# Minibinder design against a Vibrio acyltransferase

The target is an acyltransferase from Vibrio, possibly a single domain of it.

Target sequence: MSGRDKFKKYSKIISIICRTFSIFPKPLLLYLLNFFSTTPGVLGVLIRYAILSNVVKEIGSNVYIGRFCTFKNTENISIGDNVSIHECCYLDGIGGISIGKDVSIAHNSSLLSFEHRFDNAEVIKYQPLKLSPIYISDDVWIGCGVRVLSGVSVATRTVIGANSLVNADTHGGVYVGTPAKKVREL

Starting minibinder: MLFLPISAKDARELYEAFLDEPPEDEEALQQFFRNFARELGSDLDRDVFAGFNDDGSVYIAIDLN

In silico complex, binder last:
Amino acid sequence: MSGRDKFKKYSKIISIICRTFSIFPKPLLLYLLNFFSTTPGVLGVLIRYAILSNVVKEIGSNVYIGRFCTFKNTENISIGDNVSIHECCYLDGIGGISIGKDVSIAHNSSLLSFEHRFDNAEVIKYQPLKLSPIYISDDVWIGCGVRVLSGVSVATRTVIGANSLVNADTHGGVYVGTPAKKVREL
Amino acid sequence: MLFLPISAKDARELYEAFLDEPPEDEEALQQFFRNFARELGSDLDRDVFAGFNDDGSVYIAIDLN
């Protein structure tokens, strides 16, 4: 079987599975995304992709969604082509999340498009959220255990080291630390 | 119970995509989906069944409990 025939076969299978899930209302799809979050193997990856594709704002092809990921406010999440979101990642799109193409997000990383305000006398947990979008550009690698905070733009050709806190825009290169700082060019 | 409906057309296309040939008859198609349900049930550690309608459509039933 040629590579072109193999690609056509997988495209058909994915299309059918996406269509199968497309008939369900969004609240049920979100429940099912959580139910299938634990499913191992290629089948789990296909099912998570098919469900996610029916609830996100936009999604490309060749997207890997690992086990145990959490997706919130998916209507404000866009994902490009050739993206890998590995296990135990947490993405909340309440303020917007846009991910370009050729992006890898290693396990246990968080994209948080909001922050609690703490600038008035009210109990902090009751203060309103401040929403600000996160932009991940093309050709980015985010290490494991990374926290990307609201309003951050991660520029193309950026590598974020494990356990980094990204609280400011990047401009390409290797960033590490808490808070993340550029330590070299690629 | 979650029911995943698969149209008669999609069922045959899925069979062909996995096996590189159309099903010889309705029995071959049905056995493919019974095998698929068995494997999915093992992967999920849940009861999973294939069902077949007179119009040639298929459903996969998954016990979510």
């Amino acid at each position: 079987m040629s590579g072109r025939d193999k690609f056509k076969k997988y495209s058909k299978i994915i299309s059918i599975i996406c269509r199968t899930f497309s008939i369900f209302p969004k609240p049920l799809l979100l429940y099912l995304l959580n139910f299938f979050s634990t499913t191992p193997g290629v089948l789990g990856v296909l099912i998570r992709y098919a469900i996610l594709s029916n609830v996100v704002k936009e999604i490309g092809s060749n997207v890997y969604i690992g086990r145990f990921c959490t997706f919130k406010n998916t209507e404000n999440i866009s994902i490009g082509d050739n993206v890998s979101i590995h296990e135990c990642c947490y993405l909340d799109g309440i303020g917007g999340i846009s991910i370009g193409k050729d992006v890898s997000i290693a396990h246990n990383s968080s994209l948080l498009s909001f922050e609690h305000r703490f600038d008035n006398a009210e109990v902090i947990k009751y203060q309103p959220l401040k929403l600000s979008p996160i932009y991940i550009s093309d050709d980015v690698w985010i290490g494991c255990g990374v926290r990307v905070l609201s309003g951050v733009s991660v520029a193309t050709r950026t590598v974020i080291g494990a356990n980094s806190l990204v609280n400011a825009d990047t401009h390409g290169g290797v960033y590490v630390g808490t808070p993340a700082k550029k330590v070299r060019e690629l | 119970m979650l029911f995943l409906p698969i149209s008669a057309k999609d069922a045959r296309e899925l069979y062909e995509a996995f096996l590189d040939e159309p099903p010889e008859d309705e029995e071959a198609l049905q056995q493919f989906f019974r095998n698929f349900a068995r494997e999915l049930g093992s992967d999920l550690d849940r009861d999973v069944f294939a069902g077949f309608n007179d119009d040639g459509s298929v459903y996969i039933a998954i016990d979510l409990n």

All structures and binding outcomes here come from computational prediction, not from experiment.

## E13K

The first candidate, E13K, ranks far lower than the starting design, which remains the template. Binder E13, in the first helix, only grazes target I16, and with lysine the complex cannot be placed reliably. So slight a contact does not explain the loss, but the reversed charge may be unwelcome near target K12.

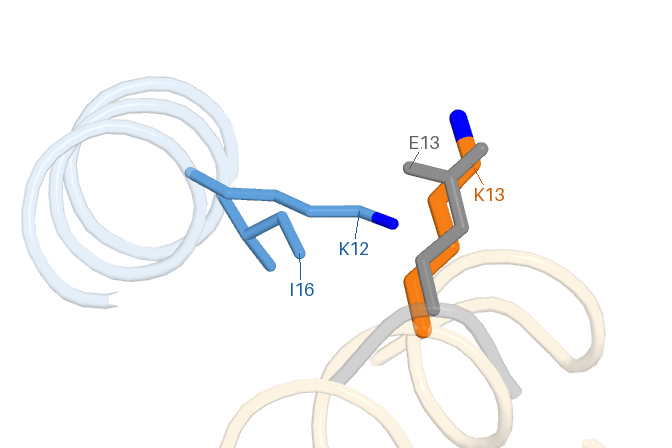
E13K beside target K12 and I16, with the old side chain in gray, the new one in orange and target residues in blue. Dashes in these pictures mark polar contacts in a single prediction; the text goes by what most predictions agree on, which may be fewer bonds.

## D10E

With D10E, predicted affinity is much lower. Binder D10, also in the first helix, lies against target I16 and R19 and forms a salt bridge with the arginine. Glutamate keeps the charge but adds a methylene, and the candidate has no dependable binding mode. The site probably needs its acid at aspartate's shorter reach.

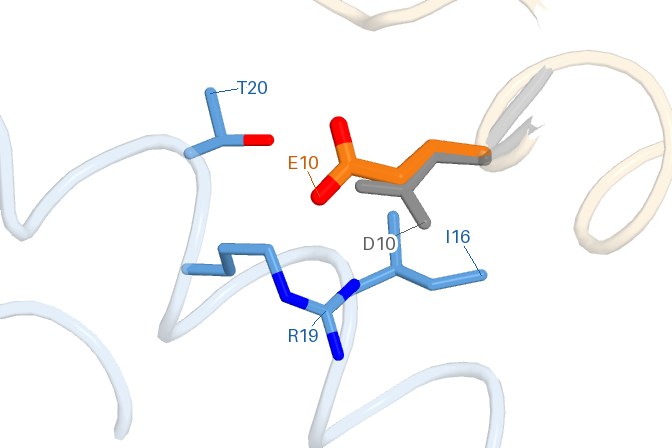
D10E laid onto the template's pose, with target I16, R19 and T20.

## A17E

A17E is predicted to destabilize the complex. In the first helix, binder A17 rests on target I13, and its backbone hydrogen bonds to target K9. Glutamate keeps I13 and reaches target K12, but the hydrogen bond disappears. A larger side chain may hinder the close approach that alanine allows.

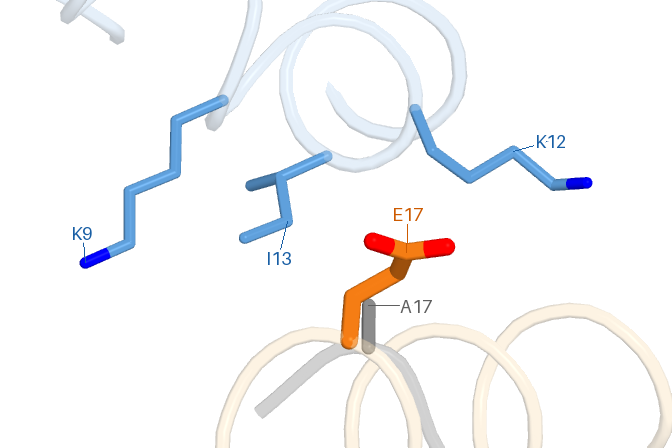
A17E with target K9, K12 and I13.

## L64R

The replacement L64R ranks far below the template. Binder L64 sits in the C-terminal loop against target F35, and arginine leaves the binder's placement uncertain. A long, charged side chain is probably a poor substitute for a compact hydrocarbon on this aromatic surface.

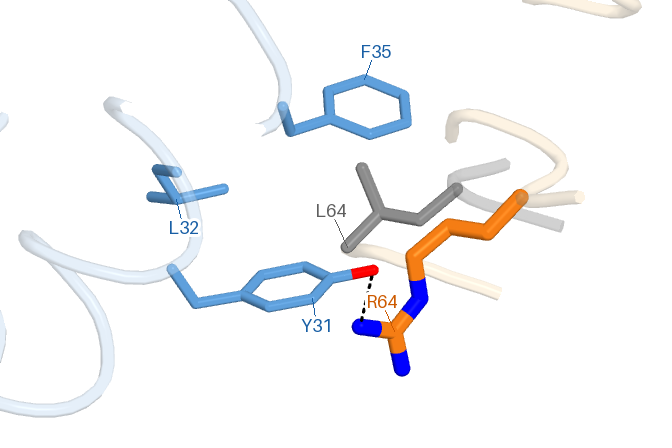
L64R with target Y31, L32 and F35.

## D43T

Predicted affinity is higher with D43T, and this candidate becomes the template. Binder D43, in the second helix, makes only glancing contact with target P40 and L43, whereas threonine settles against P40. The gain plausibly comes from removing a charge beside nonpolar residues and offering a methyl group to the proline ring.

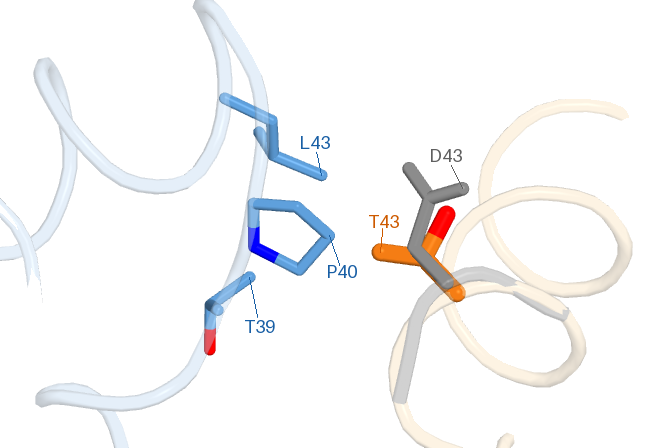
D43T with target T39, P40 and L43.

## E13H

E13H is predicted to destabilize the complex severely. In the template, binder E13 just brushes target K12 and I16, and histidine gives no trustworthy arrangement of the two chains. Histidine is mostly neutral, so what it shares with lysine is the loss of the acid. Glutamate may complement the target's positive charge or support the binder's own helix, though the contacts establish neither.

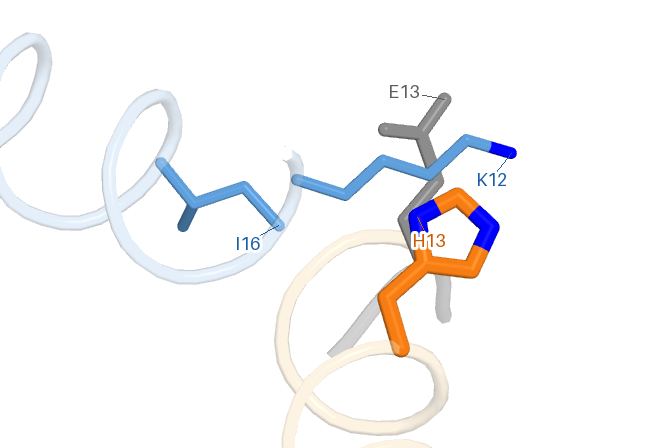
E13H with target K12 and I16.

## F18L

F18L ranks higher and joins D43T in the template. At binder position 18, in the first helix, phenylalanine and leucine both lean on target I13, so the contacts do not account for the gain. Leucine may simply fit better, staying hydrophobic while being smaller and well suited to a helix.

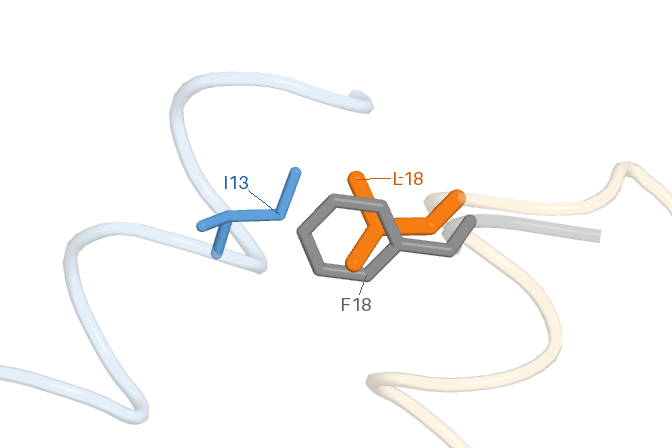
F18L with target I13.

## L2W

For L2W, predicted affinity is far lower. Binder L2, in the first strand, nestles against target F24 and L32, while the tryptophan candidate finds no reliable position on the target. Tryptophan is hydrophobic too, but its broad, rigid ring system may not fit where leucine does.

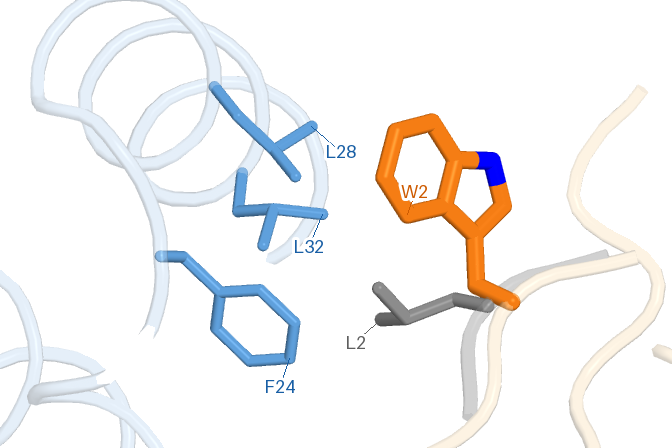
L2W laid onto the template's pose, with target F24, L28 and L32.

## D10H

The candidate carrying D10H ranks much lower than the template. Binder D10 touches target I16 and pairs with target R19, and with histidine the binding mode is unresolved. Histidine lacks the negative charge needed for that salt bridge. Taken with D10E, this suggests that charge and side-chain length both matter here.

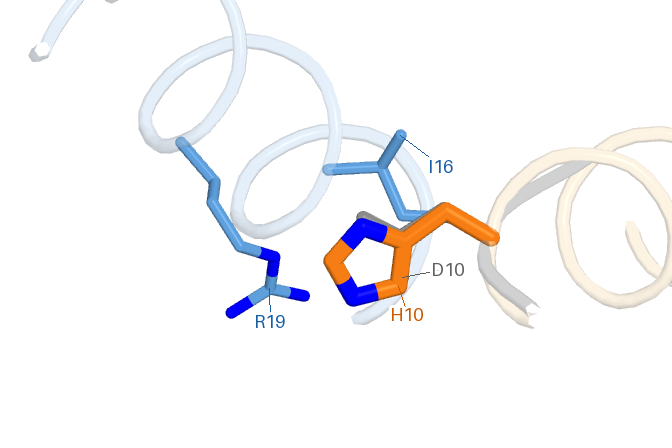
D10H laid onto the template's pose, with target I16 and R19.

## L64F

L64F is predicted to destabilize the complex greatly. Binder L64 contacts target F35, and phenylalanine extends this to target Y31 and L32. Elsewhere, however, binder T43 loses target P40 and binder L44 loses target T39. The ring may gain local contact by shifting the second helix out of place. Like L64R, it points to a site that suits leucine better than larger side chains.

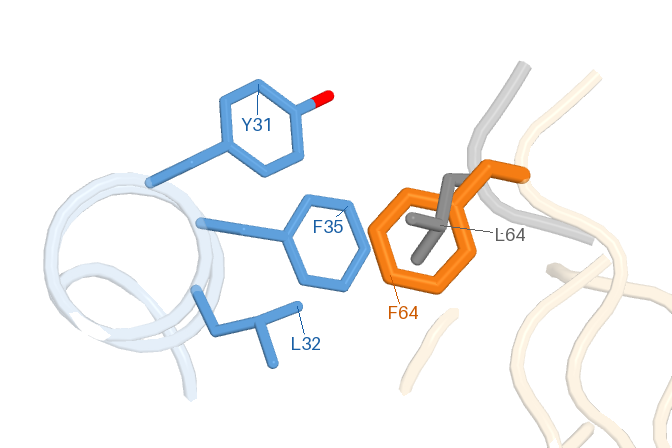
L64F with target Y31, L32 and F35.

## A17G

Predicted affinity is much lower after A17G. Binder A17 provides a contact with target I13 and a backbone hydrogen bond to target K9, but glycine scarcely reaches either residue. The backbone hydrogen bond from binder P5 to target T20 also goes. Glycine removes the methyl group and tends to loosen helices, so with A17E in mind, alanine seems the best-matched size.

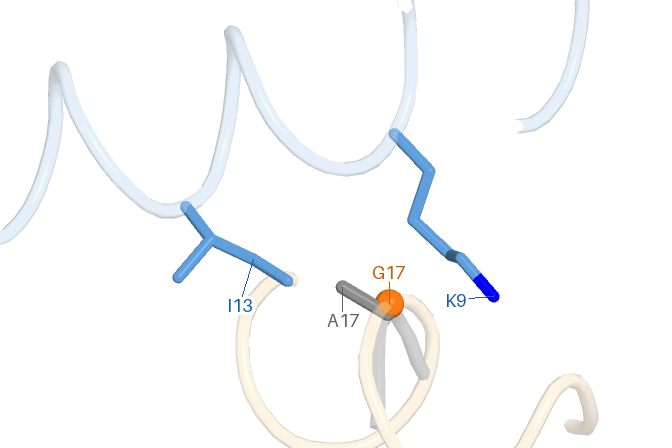
A17G with target K9 and I13.

## I6E

I6E ranks well below the template, by a large margin. Binder I6, in the first strand, has only marginal contact with target T20, yet glutamate leaves the complex without a dependable structure. That contact explains little. Isoleucine may support the binder's own fold, or a charge may be costly near target I23 and F24.

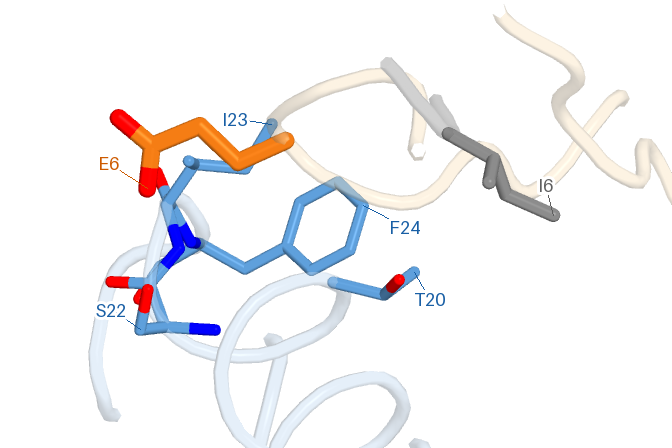
I6E laid onto the template's pose, with target T20, S22, I23 and F24.

## R46E

The charge reversal R46E is predicted to be strongly destabilizing. Binder R46, in the loop after the second helix, lies on target F35, and so does the glutamate, so the contacts alone do not explain the result. Arginine can form a cation–π interaction with an aromatic ring, which a carboxylate cannot, and this may be the difference.

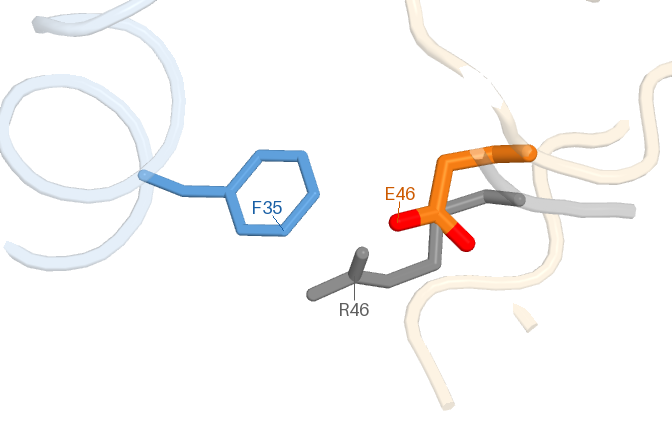
R46E with target F35.

## L2A

With L2A, the design ranks far lower. Alanine has little side chain to cover target F24 and L32 as binder L2 does, and the candidate's placement is uncertain. Since both a smaller and a larger residue fare poorly, this patch appears to want a hydrophobic group of about leucine's size.

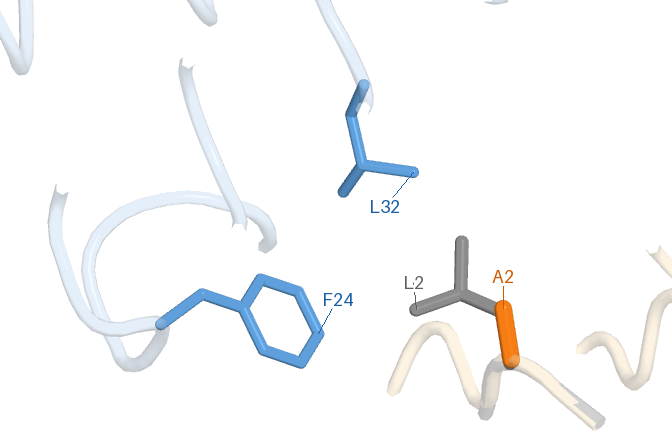
L2A laid onto the template's pose, with target F24 and L32.

## L44M

L44M gives much lower predicted affinity. Binder L44, in the second helix, sits against target F35, F36 and T39. Methionine keeps the phenylalanines but loses T39. Binder L40 gains contact with target L43, while the backbone hydrogen bond between binder P5 and target T20 is lost. A flexible, unbranched chain may fill this site less well than a branched one.

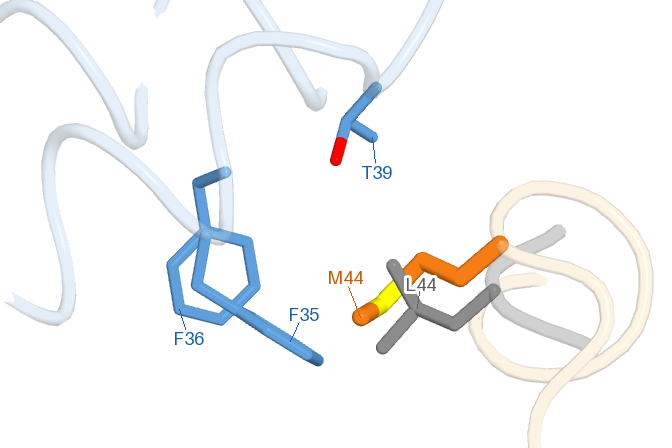
L44M with target F35, F36 and T39.

## F36A

F36A ranks about level with the template and is not carried forward. Binder F36, in the second helix, touches target L43, whereas alanine has no lasting contact with the target. Binder L40 and T43 now reach L43, and binder D10 lies more closely against target R19, though binder L44 loses target F35. The neighbors seem to compensate for the missing ring.

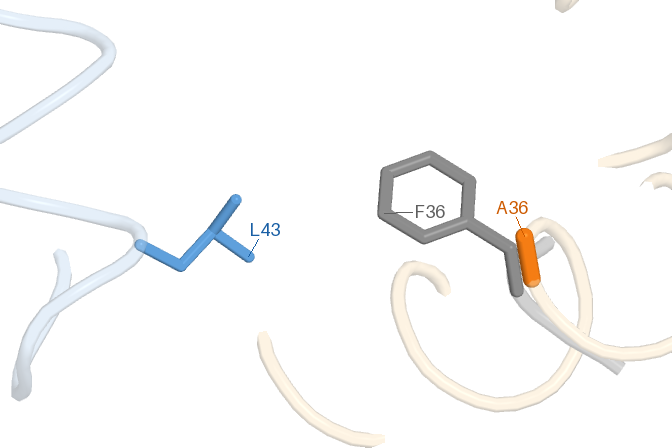
Binder F36A with target L43.

## L44I

L44I is predicted to stabilize the complex, and the template takes it on alongside D43T and F18L. Isoleucine keeps the contacts of binder L44 with target F35, F36 and T39, and binder L64 additionally reaches target L32. Leucine, methionine and isoleucine are similar in size, so shape probably separates them. Branching close to the backbone may seat this part of the binder more snugly.

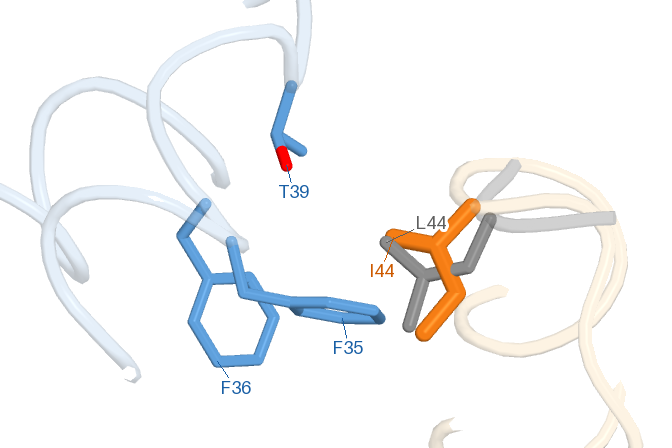
L44I with target F35, F36 and T39.

## L18N

Predicted affinity is lower with L18N, so leucine stays. Binder L18 rests against target I13, which asparagine hardly contacts. A polar amide is a poor partner for isoleucine and is less favorable in a helix. Of the residues tried here, a medium-sized hydrophobic one appears to fit best.

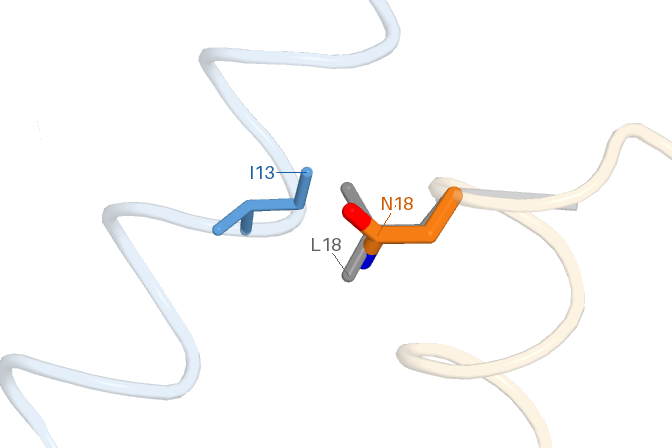
L18N with target I13.

## The resulting design

The best design carries F18L/D43T/L44I. It ranks far higher than the starting design, and its interface is predicted with confidence.

Final sequence: MLFLPISAKDARELYEALLDEPPEDEEALQQFFRNFARELGSTIDRDVFAGFNDDGSVYIAIDLN

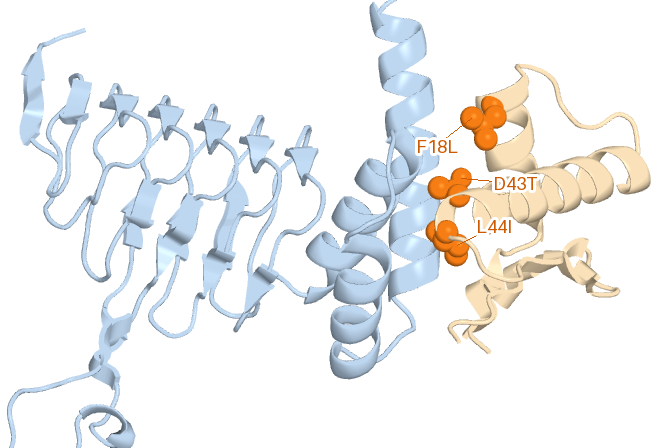
The whole final complex, with the target in pale blue, the binder in pale orange and the side chains that differ from the start as orange spheres.

## What this target wants from a binder

The predictions favor closely fitted hydrophobic side chains on a largely nonpolar surface. In the binder's first strand, L2 covers target F24 and L32, and leucine is preferred to both alanine and tryptophan. Binder L4 meets target T20, F21 and F24, and binder P5 meets target I23, though neither is varied here.

In the first helix, the predictions favor aspartate at binder position 10, paired with target R19. Binder L14, also untested, lies on target I13 and I16, while alanine at 17 and leucine at 18 are the preferred partners for I13.

Further along the binder, they favor threonine at 43 against target P40 and isoleucine at 44 against target F35, F36 and T39. Arginine at 46 and leucine at 64 also meet F35, with the leucine reaching target L32. The ring of binder F36 appears dispensable.

The predictions argue against putting charges at binder positions 6, 17 and 64, reversing the charge at 46, or placing a polar residue at 18. They also disfavor glycine at 17 and giving up the glutamate at 13, despite its slight contact. Even conservative replacements such as D10E and L44M can be costly, and L64F shows that extra local contact can come with losses elsewhere in the interface.